# Walking mutations through an antibody Fv against a DUF2218 domain-containing protein

The target is a DUF2218 domain-containing protein from Pseudomonas.

Target sequence: MPESSTQIATDNPQRLITRLSNHWAHKFPVTRGEGRSEISLSLGLCQLEAHGTTLRVRLKGEEDALRQLETVVASHLQRMAAEPLPEFIWNPSHPDSTRSNP

Starting antibody Fv, heavy chain (HC) and light chain (LC), each numbered sequentially: VH: EVQLVESGGGLVQPGRSLKLSCLASGSLKGVLAMKWIRQAPGKGLEWVASIEMIDGSTYYADTVKGRFTISRDNARNTLYLQMTSLRSEDTALYYCAAGLTLGRKIRYLFWGPGTVVTVSS VL: EIVLTQSPTTMAASPGEKVTLNCLASSSIREITWYQQKSGASPKLWIYGTSNLASGVPNRFSGSGSGTSYSLAISSMEAEDVATYYCLHDYYGVIDTFGAGTKLELK

Folding the sequences together gives this model.
């Protein structure tokens, strides 16, 4: 299944994870863990992880839906942030994209 | 490709109500939000209201907040604008529009032909 | 809250003239979209993503800009270019802000 990912610098990635998860929990399945959340949207899967001052976002879905999902998730995170977030740069997620571990 | 056709416009007296409809047909893939945008005679374009496709969240221009309600009927692929407490300044051609994505960052509007609302004594 | 100021309000150009229409944003934005509206018709997508021509738009049109200053240019005015041009900024696809429009006329 196609994937797309981004990393965003922000002072409090956990706050964004919590706010987004709470916002969609009434409409979509949400599975939560420590510093992470997984949201099953109608367009596809949205996985969020907090790593220090970095928010990691991974999206999974059909190619056409994935482009729309990128926009939807980015727009909602931007609206929930206390300070403007950096531009979202989405990259395909491939297990072997760099071949860093043979 | 999406196709949009508005209806429900007409002549109404100030203080009255009117409900506009927009029938959407074709593919709604890539549509982020459905919208109402209006244009008073001889004037520019003014955004009125939006409803998000993903979760039904609604947004309104300050000029209509509290008086207008945007909604969708998913089963009928129809967008509505319920207008109440109409004023002469609400007189306009009302467009239904679809907010679409192209690529990762590019957004644009696809427009219907519009329906005319005239608010006059 | 972003406000878009288009200038000039009205412009007349002779056939063959170079035309530049301006759109100034009240604070920095990432992109602008341009719509052409002919009298009696719905607006048409003209330029998206600041500089990309929509399908069917003649190559004499171009878009440019960044930050707060954006423009639409026509390298050589033609009679069919008579229209009102609107710039648009949308807040992540949910709230739209239009400029007041520039009416382009043939001189």
């Amino acid at each position: 299944m196609p994937e797309s990912s981004t990393q965003i610098a922000t002072d409090n990635p956990q706050r964004l994870i919590t706010r987004l998860s709470n916002h969609w929990a009434h409409k979509f399945p949400v599975t939560r863990g420590e510093g992470r959340s997984e949201i099953s949207l109608s367009l596809g899967l949205c996985q969020l992880e907090a790593h220090g001052t970095t928010l990691r976002v991974r999206l999974k879905g059909e190619e056409d839906a994935l482009r729309q999902l990128e926009t939807v998730v980015a727009s909602h995170l931007q609206r929930m942030a206390a300070e403007p977030l950096p531009e979202f740069i989405w990259n395909p997620s491939h297990p072997d994209s760099t071949r860093s571990n043979p | 490709e999406v196709q949009l056709v508005e209806s429900g416009g007409g002549l109404v007296q100030p203080g009255r109500s009117l409900k506009l409809s927009c029938l959407a047909s074709g593919s709604l893939k890539g549509v982020l939000a459905m919208k109402w945008i209006r244009q008073a005679p001889g004037k520019g374009l003014e955004w009125v209201a939006s409803i998000e496709m993903i979760d039904g969240s609604t947004y309104y221009a300050d000029t209509v907040k509290g008086r207008f309600t945007i909604s969708r009927d998913n089963a009928r692929n129809t967008l509505y604008l319920q207008m109440t407490s109409l004023r002469s300044e609400d007189t306009a051609l009302y467009y239904c529009a679809a907010g679409l994505t192209l690529g990762r960052k590019i957004r644009y509007l696809f427009w219907g032909p519009g329906t005319v609302v005239t608010v006059s004594s | 809250e972003i406000v878009l100021t288009q200038s000039p309000t009205t412009m007349a150009a002779s056939p063959g003239e170079k035309v530049t229409l301006n759109c100034l944003a009240s604070s920095s934005i990432r992109e602008i979209t341009w719509y052409q509206q002919k009298s009696g018709a719905s607006p048409k997508l003209w330029i998206y993503g600041t500089s990309n021509l929509a399908s069917g738009v003649p190559n004499r049109f171009s878009g440019s800009g960044s930050g707060t200053s954006y423009s639409l240019a026509i390298s050589s005015m033609e009679a069919e270019d008579v229209a009102t041009y609107y710039c648009l900024h949308d807040y992540y696809g949910v709230i739209d802000t239009f400029g007041a429009g520039t009416k382009l006329e043939l001189k």

All structures and binding outcomes here are computed estimates, and only experiments could confirm them.

## HC Ile54Leu + HC Ser57Asp

Annotation for HC Ile54Leu + HC Ser57Asp: predicted affinity-enhancing, so this candidate became the parent. Both positions are in CDR-H2. Ile54 had packed against the target's Phe28, Leu43 and Val72; Leu54 kept all three and added the target's Leu41. Ser57 had made only slight contact with the target's His23, whereas Asp57 hydrogen-bonded to His23 and His76 and formed a salt bridge with Arg79. An acid facing a target arginine probably helped, but the two mutations were not separated.

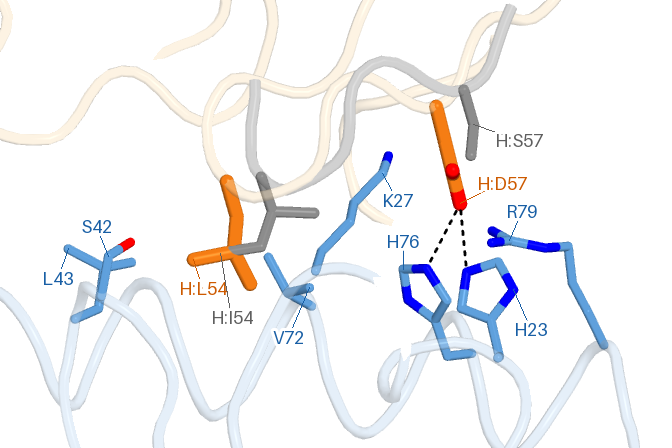
HC Ile54Leu and HC Ser57Asp (new side chains orange, old ones gray) near the target's His23, Leu43, Val72, His76 and Arg79 (blue). Here and below, any dashes link polar atoms that lie close in one sampled model; only those that persist from model to model count as bonds in the text.

## HC Gly30Asp + HC Leu32Ile + LC Arg30Leu

In terms of binding, this candidate was predicted to be a large step backward, and the parent stayed. In CDR-H1, HC Gly30 had given a backbone hydrogen bond to the target's Gln68; Asp30 formed a salt bridge with the target's Arg99 instead. HC Leu32 had packed on Gln68 and Thr71, and Ile32 kept only Gln68. In CDR-L1, LC Arg30 had paired with the target's Glu87, while Leu30 could only pack against it. Losing that charge pairing may have hurt, though any of the three could be responsible.

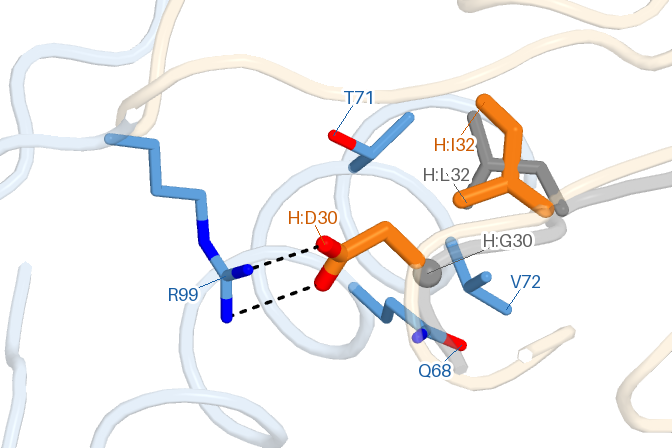
HC Leu32Ile and HC Gly30Asp, with the target's Gln68, Thr71, Val72 and Arg99.

## HC Asp55Leu + HC Thr101Lys + HC Gly103Trp

This candidate would presumably show far weaker binding than the parent, which was kept. The model settled on no reliable pose, so there were no new contacts to read. In the parent, Asp55 in CDR-H2 hydrogen-bonded to the target's Trp24 and His76, with a backbone hydrogen bond to Lys27. Thr101 and Gly103, both in CDR-H3, made only light contact around the target's Arg67. Leucine cannot replace the hydrogen bonds of the Asp55 side chain, which is a likely part of the problem, but Lys101 and Trp103 came along too.

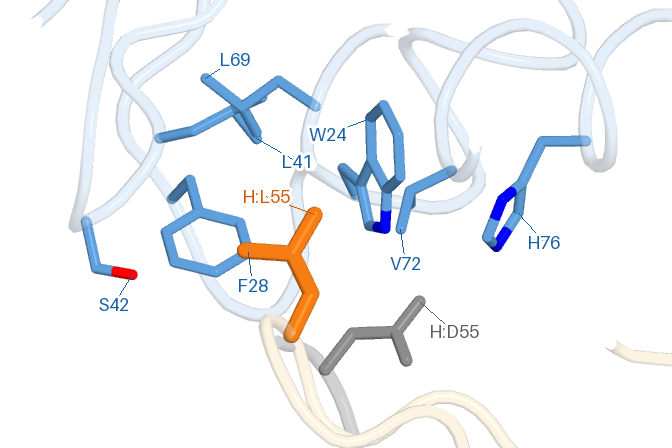
HC Asp55Leu, with the target's Trp24, Phe28, Val72 and His76 among the residues drawn.

## HC Gly30Leu + HC Val31Lys + HC Gly56Ala + HC Thr101Phe

In this candidate, the bond with the target was modelled as stronger than in the parent, and it took over as parent. The clearest new contact was in CDR-H3: Thr101 had only grazed the target's Arg67, Gln68 and Thr71, while Phe101 packed on Arg67 and Gln68. In CDR-H1, Leu30 lost the backbone hydrogen bond to Gln68 that Gly30 had made, but Lys31 kept the one from Val31. Position 56, in CDR-H2, stayed a light contact with the target's Lys27. The larger aromatic surface at 101 is a plausible reason for the gain, though not an isolated one. It came despite the loss of salt bridges from HC Lys29 to the target's Asp64 and from HC Glu52 to Arg79.

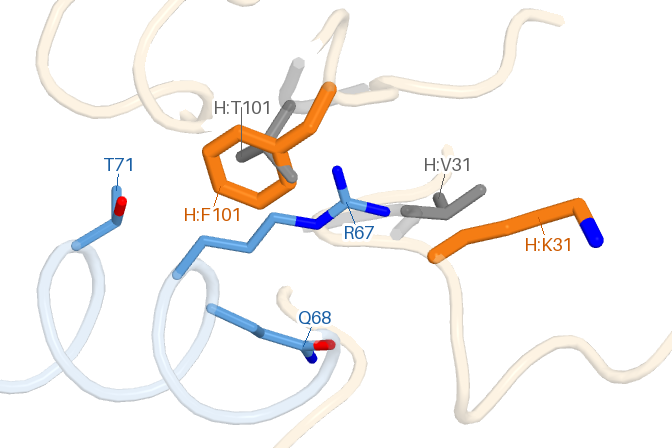
HC Thr101Phe and HC Val31Lys, beside the target's Arg67, Gln68 and Thr71.

## HC Ala56Val + HC Tyr59Phe + HC Arg104Tyr + LC Tyr91Lys

Note on this candidate: binding was predicted to go down, and by a lot, so the parent was retained. The whole pose shifted. HC Arg104, in CDR-H3, had formed salt bridges with the target's Glu63 and Glu70; Tyr104 only skimmed Glu87 and Trp90. In CDR-H2, Phe59 still packed on the target's Arg79 but lost Tyr59's hydrogen bond to it, and Val56 touched Lys27 as lightly as Ala56 had. In CDR-L3, LC Tyr91 had packed on Arg79, and Lys91 found no steady contact. Removing a positive charge from an acidic patch probably contributed, but four mutations share the result.

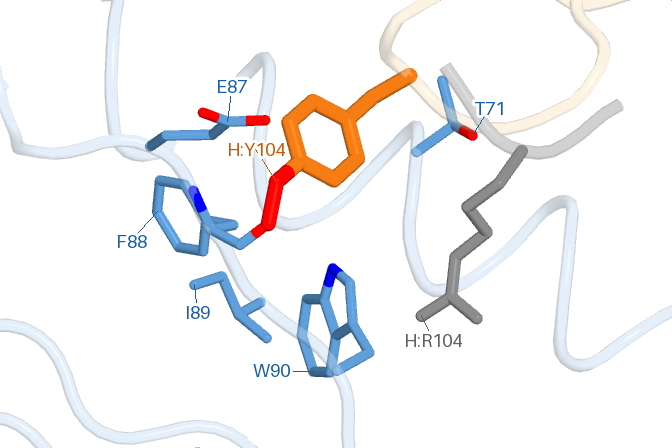
HC Arg104Tyr, with the old binder laid onto the new pose, near the target's Thr71, Glu87, Phe88 and Trp90.

## HC Leu54Arg + HC Asp55Asn + HC Phe101Val + LC Tyr91Leu

Annotation for this candidate: predicted strongly affinity-reducing, with the parent unchanged. No dependable pose emerged. In the parent, Leu54 sat against the target's Leu43, Leu69 and Val72, a greasy setting where a charged arginine would be expected to fit poorly. Asp55 hydrogen-bonded to the target's Trp24 and His76, Phe101 packed on Arg67 and Gln68, and LC Tyr91 packed on Arg79. With all four changed at once, the blame can't be divided.

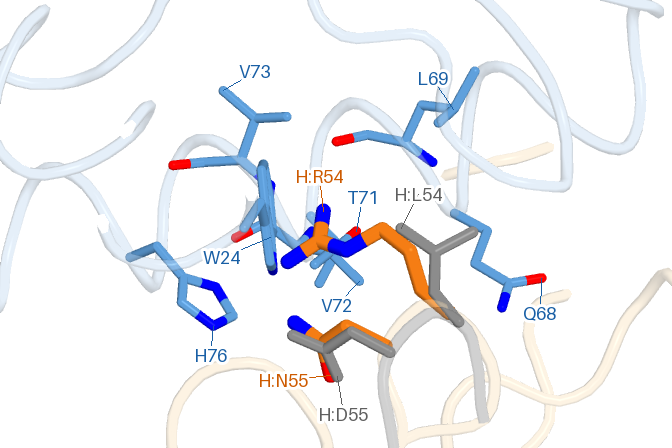
HC Asp55Asn and HC Leu54Arg, laid onto the parent's pose, with the target's Trp24, Leu69, Val72 and His76.

## HC Leu32Gly + HC Asp55Leu + HC Tyr59Leu

In terms of binding, this was expected to be a large step backward from the parent, which stayed in place. Again the model gave no trustworthy pose. Leu32 had packed on the target's Thr71, and glycine has no side chain to do that. Asp55 had its hydrogen bonds to Trp24 and His76, and Tyr59 both packed on and hydrogen-bonded to Arg79. Leucine can do neither kind of side-chain hydrogen bonding, so lost polar contacts are a reasonable suspicion at 55 and 59.

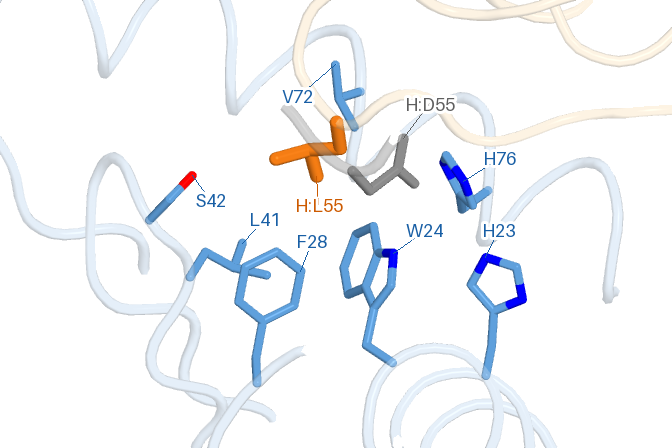
HC Asp55Leu, near the target's His23, Trp24, Phe28, Val72 and His76.

## HC Glu52Asp + HC Leu100Ile

This candidate would presumably bind far more weakly than the parent, so nothing was carried forward. Glu52, in CDR-H2, had packed on the target's Val72; the shorter Asp52 only brushed His76. Position 100, in CDR-H3, had no steady target contact before or after. That makes the shorter acid at 52 the more natural suspect, without proving it. Elsewhere, HC Lys31 lost its backbone hydrogen bond to Gln68 and HC Leu32 its packing on Thr71.

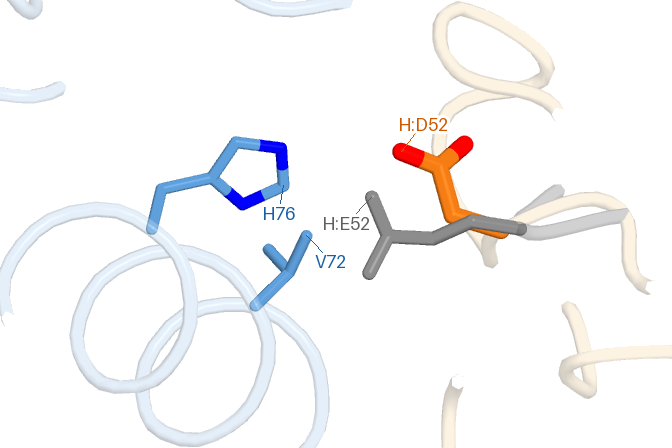
HC Glu52Asp, with the target's Val72 and His76.

## HC Glu52Asp + HC Phe101Thr + HC Arg104Gly

In this candidate, the bond with the target was predicted to be much weaker than in the parent, which was kept. This time Asp52 did find partners: a hydrogen bond to the target's His76 and a salt bridge with Arg79. Thr101 packed on Thr71 rather than on Arg67 and Gln68. Gly104 gave a backbone hydrogen bond to Thr71 but lost Arg104's salt bridges with Glu63 and Glu70. The new contacts evidently didn't compensate in the model, perhaps because aromatic surface and positive charge were both gone from CDR-H3.

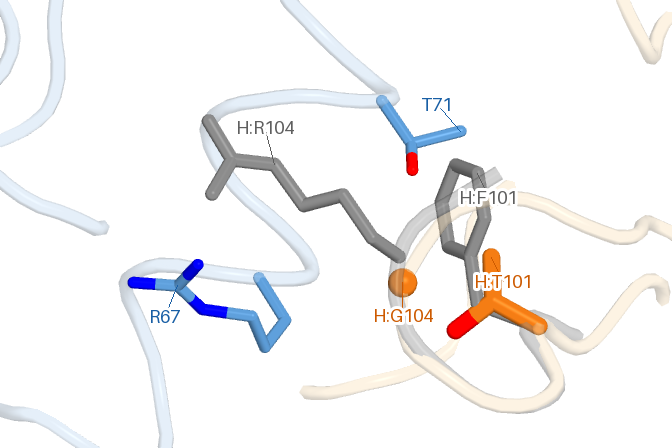
HC Arg104Gly and HC Phe101Thr, with the old binder laid onto the new pose, beside the target's Arg67 and Thr71.

## HC Leu30Asp + HC Lys31Arg + HC Ala56Gly

Note on this candidate: binding was predicted to go up, and it became the new parent. The contacts barely explain why. Leu30 had only grazed the target's Gln68, and Asp30 had no steady contact at all. Arg31 kept the backbone hydrogen bond to Gln68 and the positive charge of Lys31. Gly56, a return to the starting residue, still touched Lys27 lightly. Swapping an exposed greasy residue for a charged one at 30 may have suited the surroundings, but that is a guess.

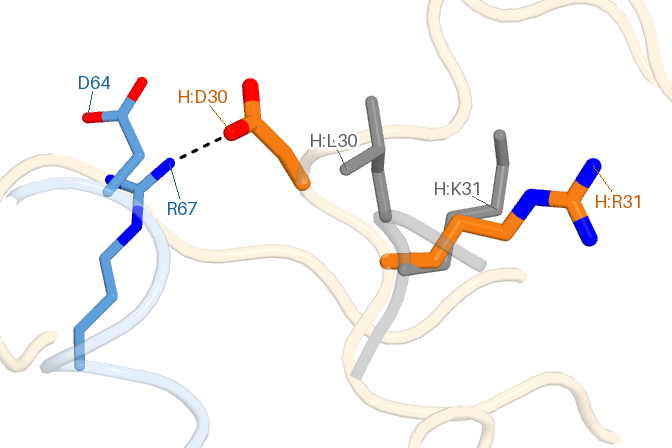
HC Leu30Asp and HC Lys31Arg, with the old binder laid onto the new pose, near the target's Asp64 and Arg67.

## HC Asp30Glu + HC Phe101Tyr + LC Tyr92Asp

Annotation for this candidate: predicted strongly affinity-reducing; the parent remained. No pose was reliable enough to interpret. HC Asp30 had no steady contact to lose, and HC Phe101 had packed on the target's Arg67 and Gln68. LC Tyr92, in CDR-L3, had covered Thr71, Ala74, Ser75 and Gln78. A small charged aspartate offers far less surface for that packing, so LC Tyr92Asp is a fair suspect, though not the only one.

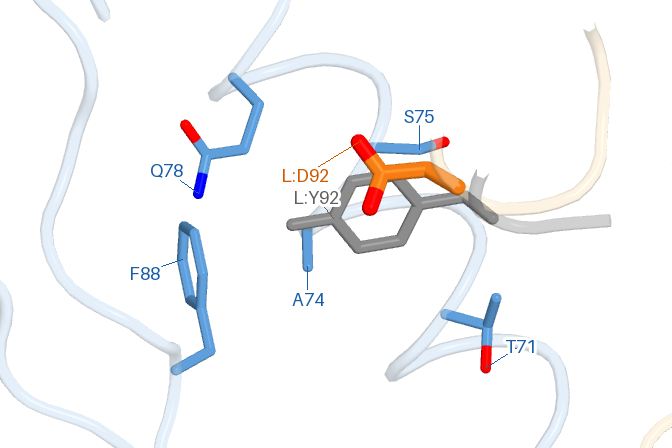
LC Tyr92Asp, with the target's Thr71, Ala74, Ser75, Gln78 and Phe88.

## HC Glu52Asn + HC Phe101Ser + HC Arg104Gly

In terms of binding, this candidate was modelled as a large step backward from the parent, which held its place. The pose was again too uncertain to read. In the parent, Glu52 packed on the target's Val72 and hydrogen-bonded to His76, Phe101 packed on Arg67 and Gln68, and Arg104 paired with Glu70 while packing on Pro92. Serine and glycine removed most of the side-chain bulk at the two CDR-H3 positions, a probable but unisolated cause.

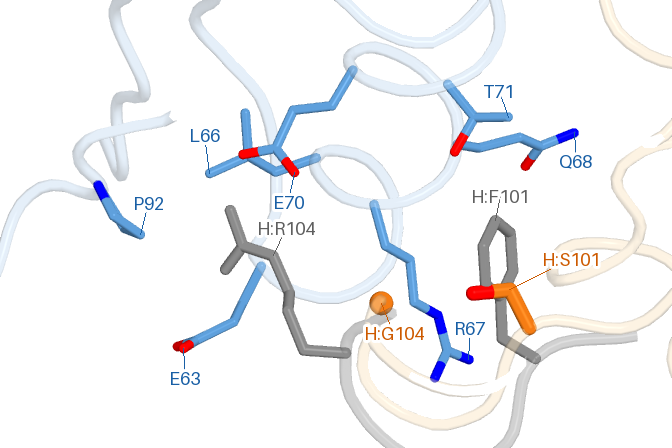
HC Arg104Gly and HC Phe101Ser, laid onto the parent's pose, with the target's Arg67, Gln68, Glu70 and Pro92.

## HC Asp55Asn + HC Tyr59Leu + HC Phe101Asp

This candidate would presumably show far weaker binding than the parent, so the parent stood. No confident placement came out of the model. Asn55 is close in size to aspartate but lacks its negative charge, which may matter beside the target's His76 and Lys27. Leu59 could not keep Tyr59's hydrogen bond to Arg79, and Asp101 lacked the aromatic surface that had packed on Arg67 and Gln68. Each is a possible cause.

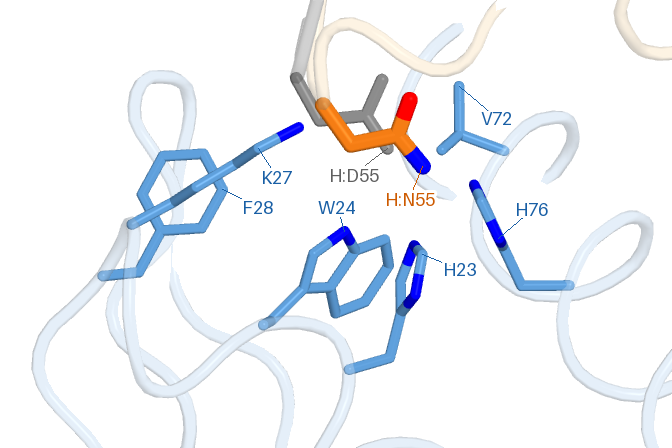
HC Asp55Asn, laid onto the parent's pose, with the target's Trp24, Lys27, Phe28 and His76.

## HC Tyr59Asp + HC Gly103Asp

In this candidate, the bond with the target was computed to be much weaker than in the parent, which was retained. Asp59 formed a salt bridge with the target's Arg79, replacing Tyr59's packing and hydrogen bond. Asp103 lost the backbone hydrogen bond Gly103 had made to Arg67. HC Arg104 also lost its salt bridge with Glu70. Charge pairing at 59 apparently didn't make up for these losses.

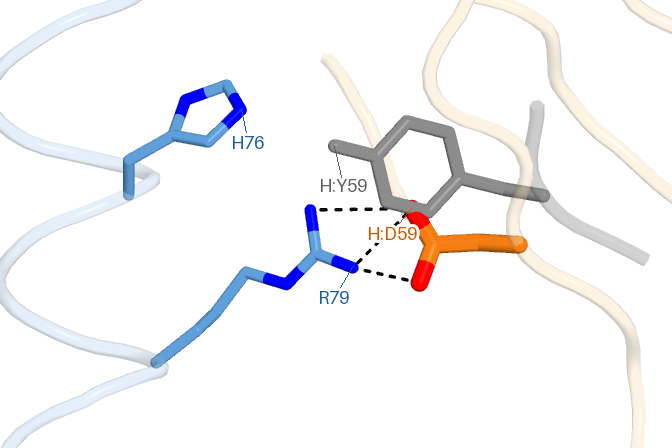
HC Tyr59Asp, near the target's His76 and Arg79.

## HC Leu54Asn + HC Arg107Tyr

Note on this candidate: binding was predicted to go down sharply, and the parent was left as it was. The pose was not reliable. Leu54 had packed on the target's Leu43, Leu69 and Val72, where polar asparagine would be expected to fit poorly. Arg107, in CDR-H3, had only grazed Thr71, so position 54 looks the likelier culprit, though the pair was never split.

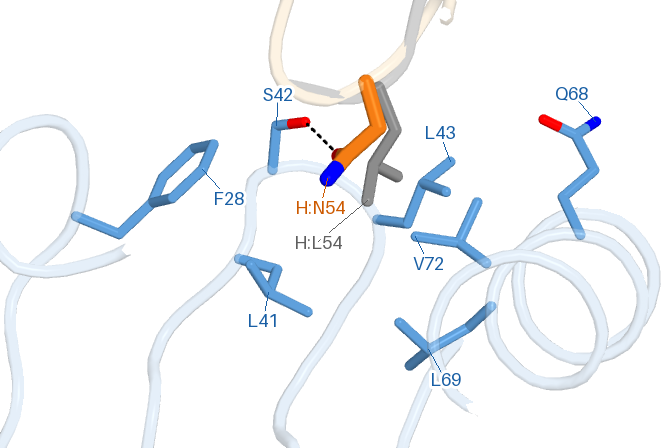
HC Leu54Asn, with the target's Leu41, Leu43, Leu69 and Val72 among the residues drawn.

## The overall best

The best candidate was the one that introduced HC Leu30Asp + HC Lys31Arg + HC Ala56Gly, on top of the retained Leu54, Asp57 and Phe101. It was predicted to bind far better than the starting design, with a confidently modelled interface.

Final sequence: VH: EVQLVESGGGLVQPGRSLKLSCLASGSLKDRLAMKWIRQAPGKGLEWVASIEMLDGDTYYADTVKGRFTISRDNARNTLYLQMTSLRSEDTALYYCAAGLFLGRKIRYLFWGPGTVVTVSS VL: EIVLTQSPTTMAASPGEKVTLNCLASSSIREITWYQQKSGASPKLWIYGTSNLASGVPNRFSGSGSGTSYSLAISSMEAEDVATYYCLHDYYGVIDTFGAGTKLELK

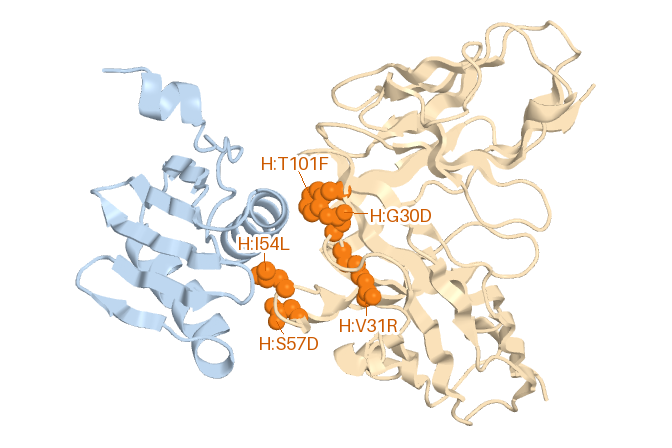
The whole final complex, target pale blue and binder pale orange, with side chains that differ from the start as orange spheres.

## What this target wants from a binder

The predictions favor a CDR-H2 core. HC position 54 wants a greasy side chain against the target's Leu43, Leu69 and Val72; arginine and asparagine both appeared in losing candidates. Aspartate is favored at 55, near Trp24, Lys27 and His76, since neither leucine nor asparagine ever came through. Glutamate looks best at 52, tyrosine at 59 against Arg79, and an acid at 57 near His23, Lys27 and Arg79.

In CDR-H3, the predictions favor phenylalanine at 101 on Arg67 and Gln68, and arginine at 104 facing the acidic Glu70. In CDR-H1, leucine at 32 and a positive charge at 31 fared well, while position 30 gave mixed results and no clear rule. On the light chain, arginine at 30 suits Glu87, and tyrosines at 91 and 92 suit the surface around Arg79 and Gln78.

What to avoid, on these predictions, is putting polar or charged groups into the greasy pocket at 54, or stripping aromatic surface or charge from the positions above. Nearly all of this rests on mutations tested together, so treat each position as a strong hint, not a proven rule.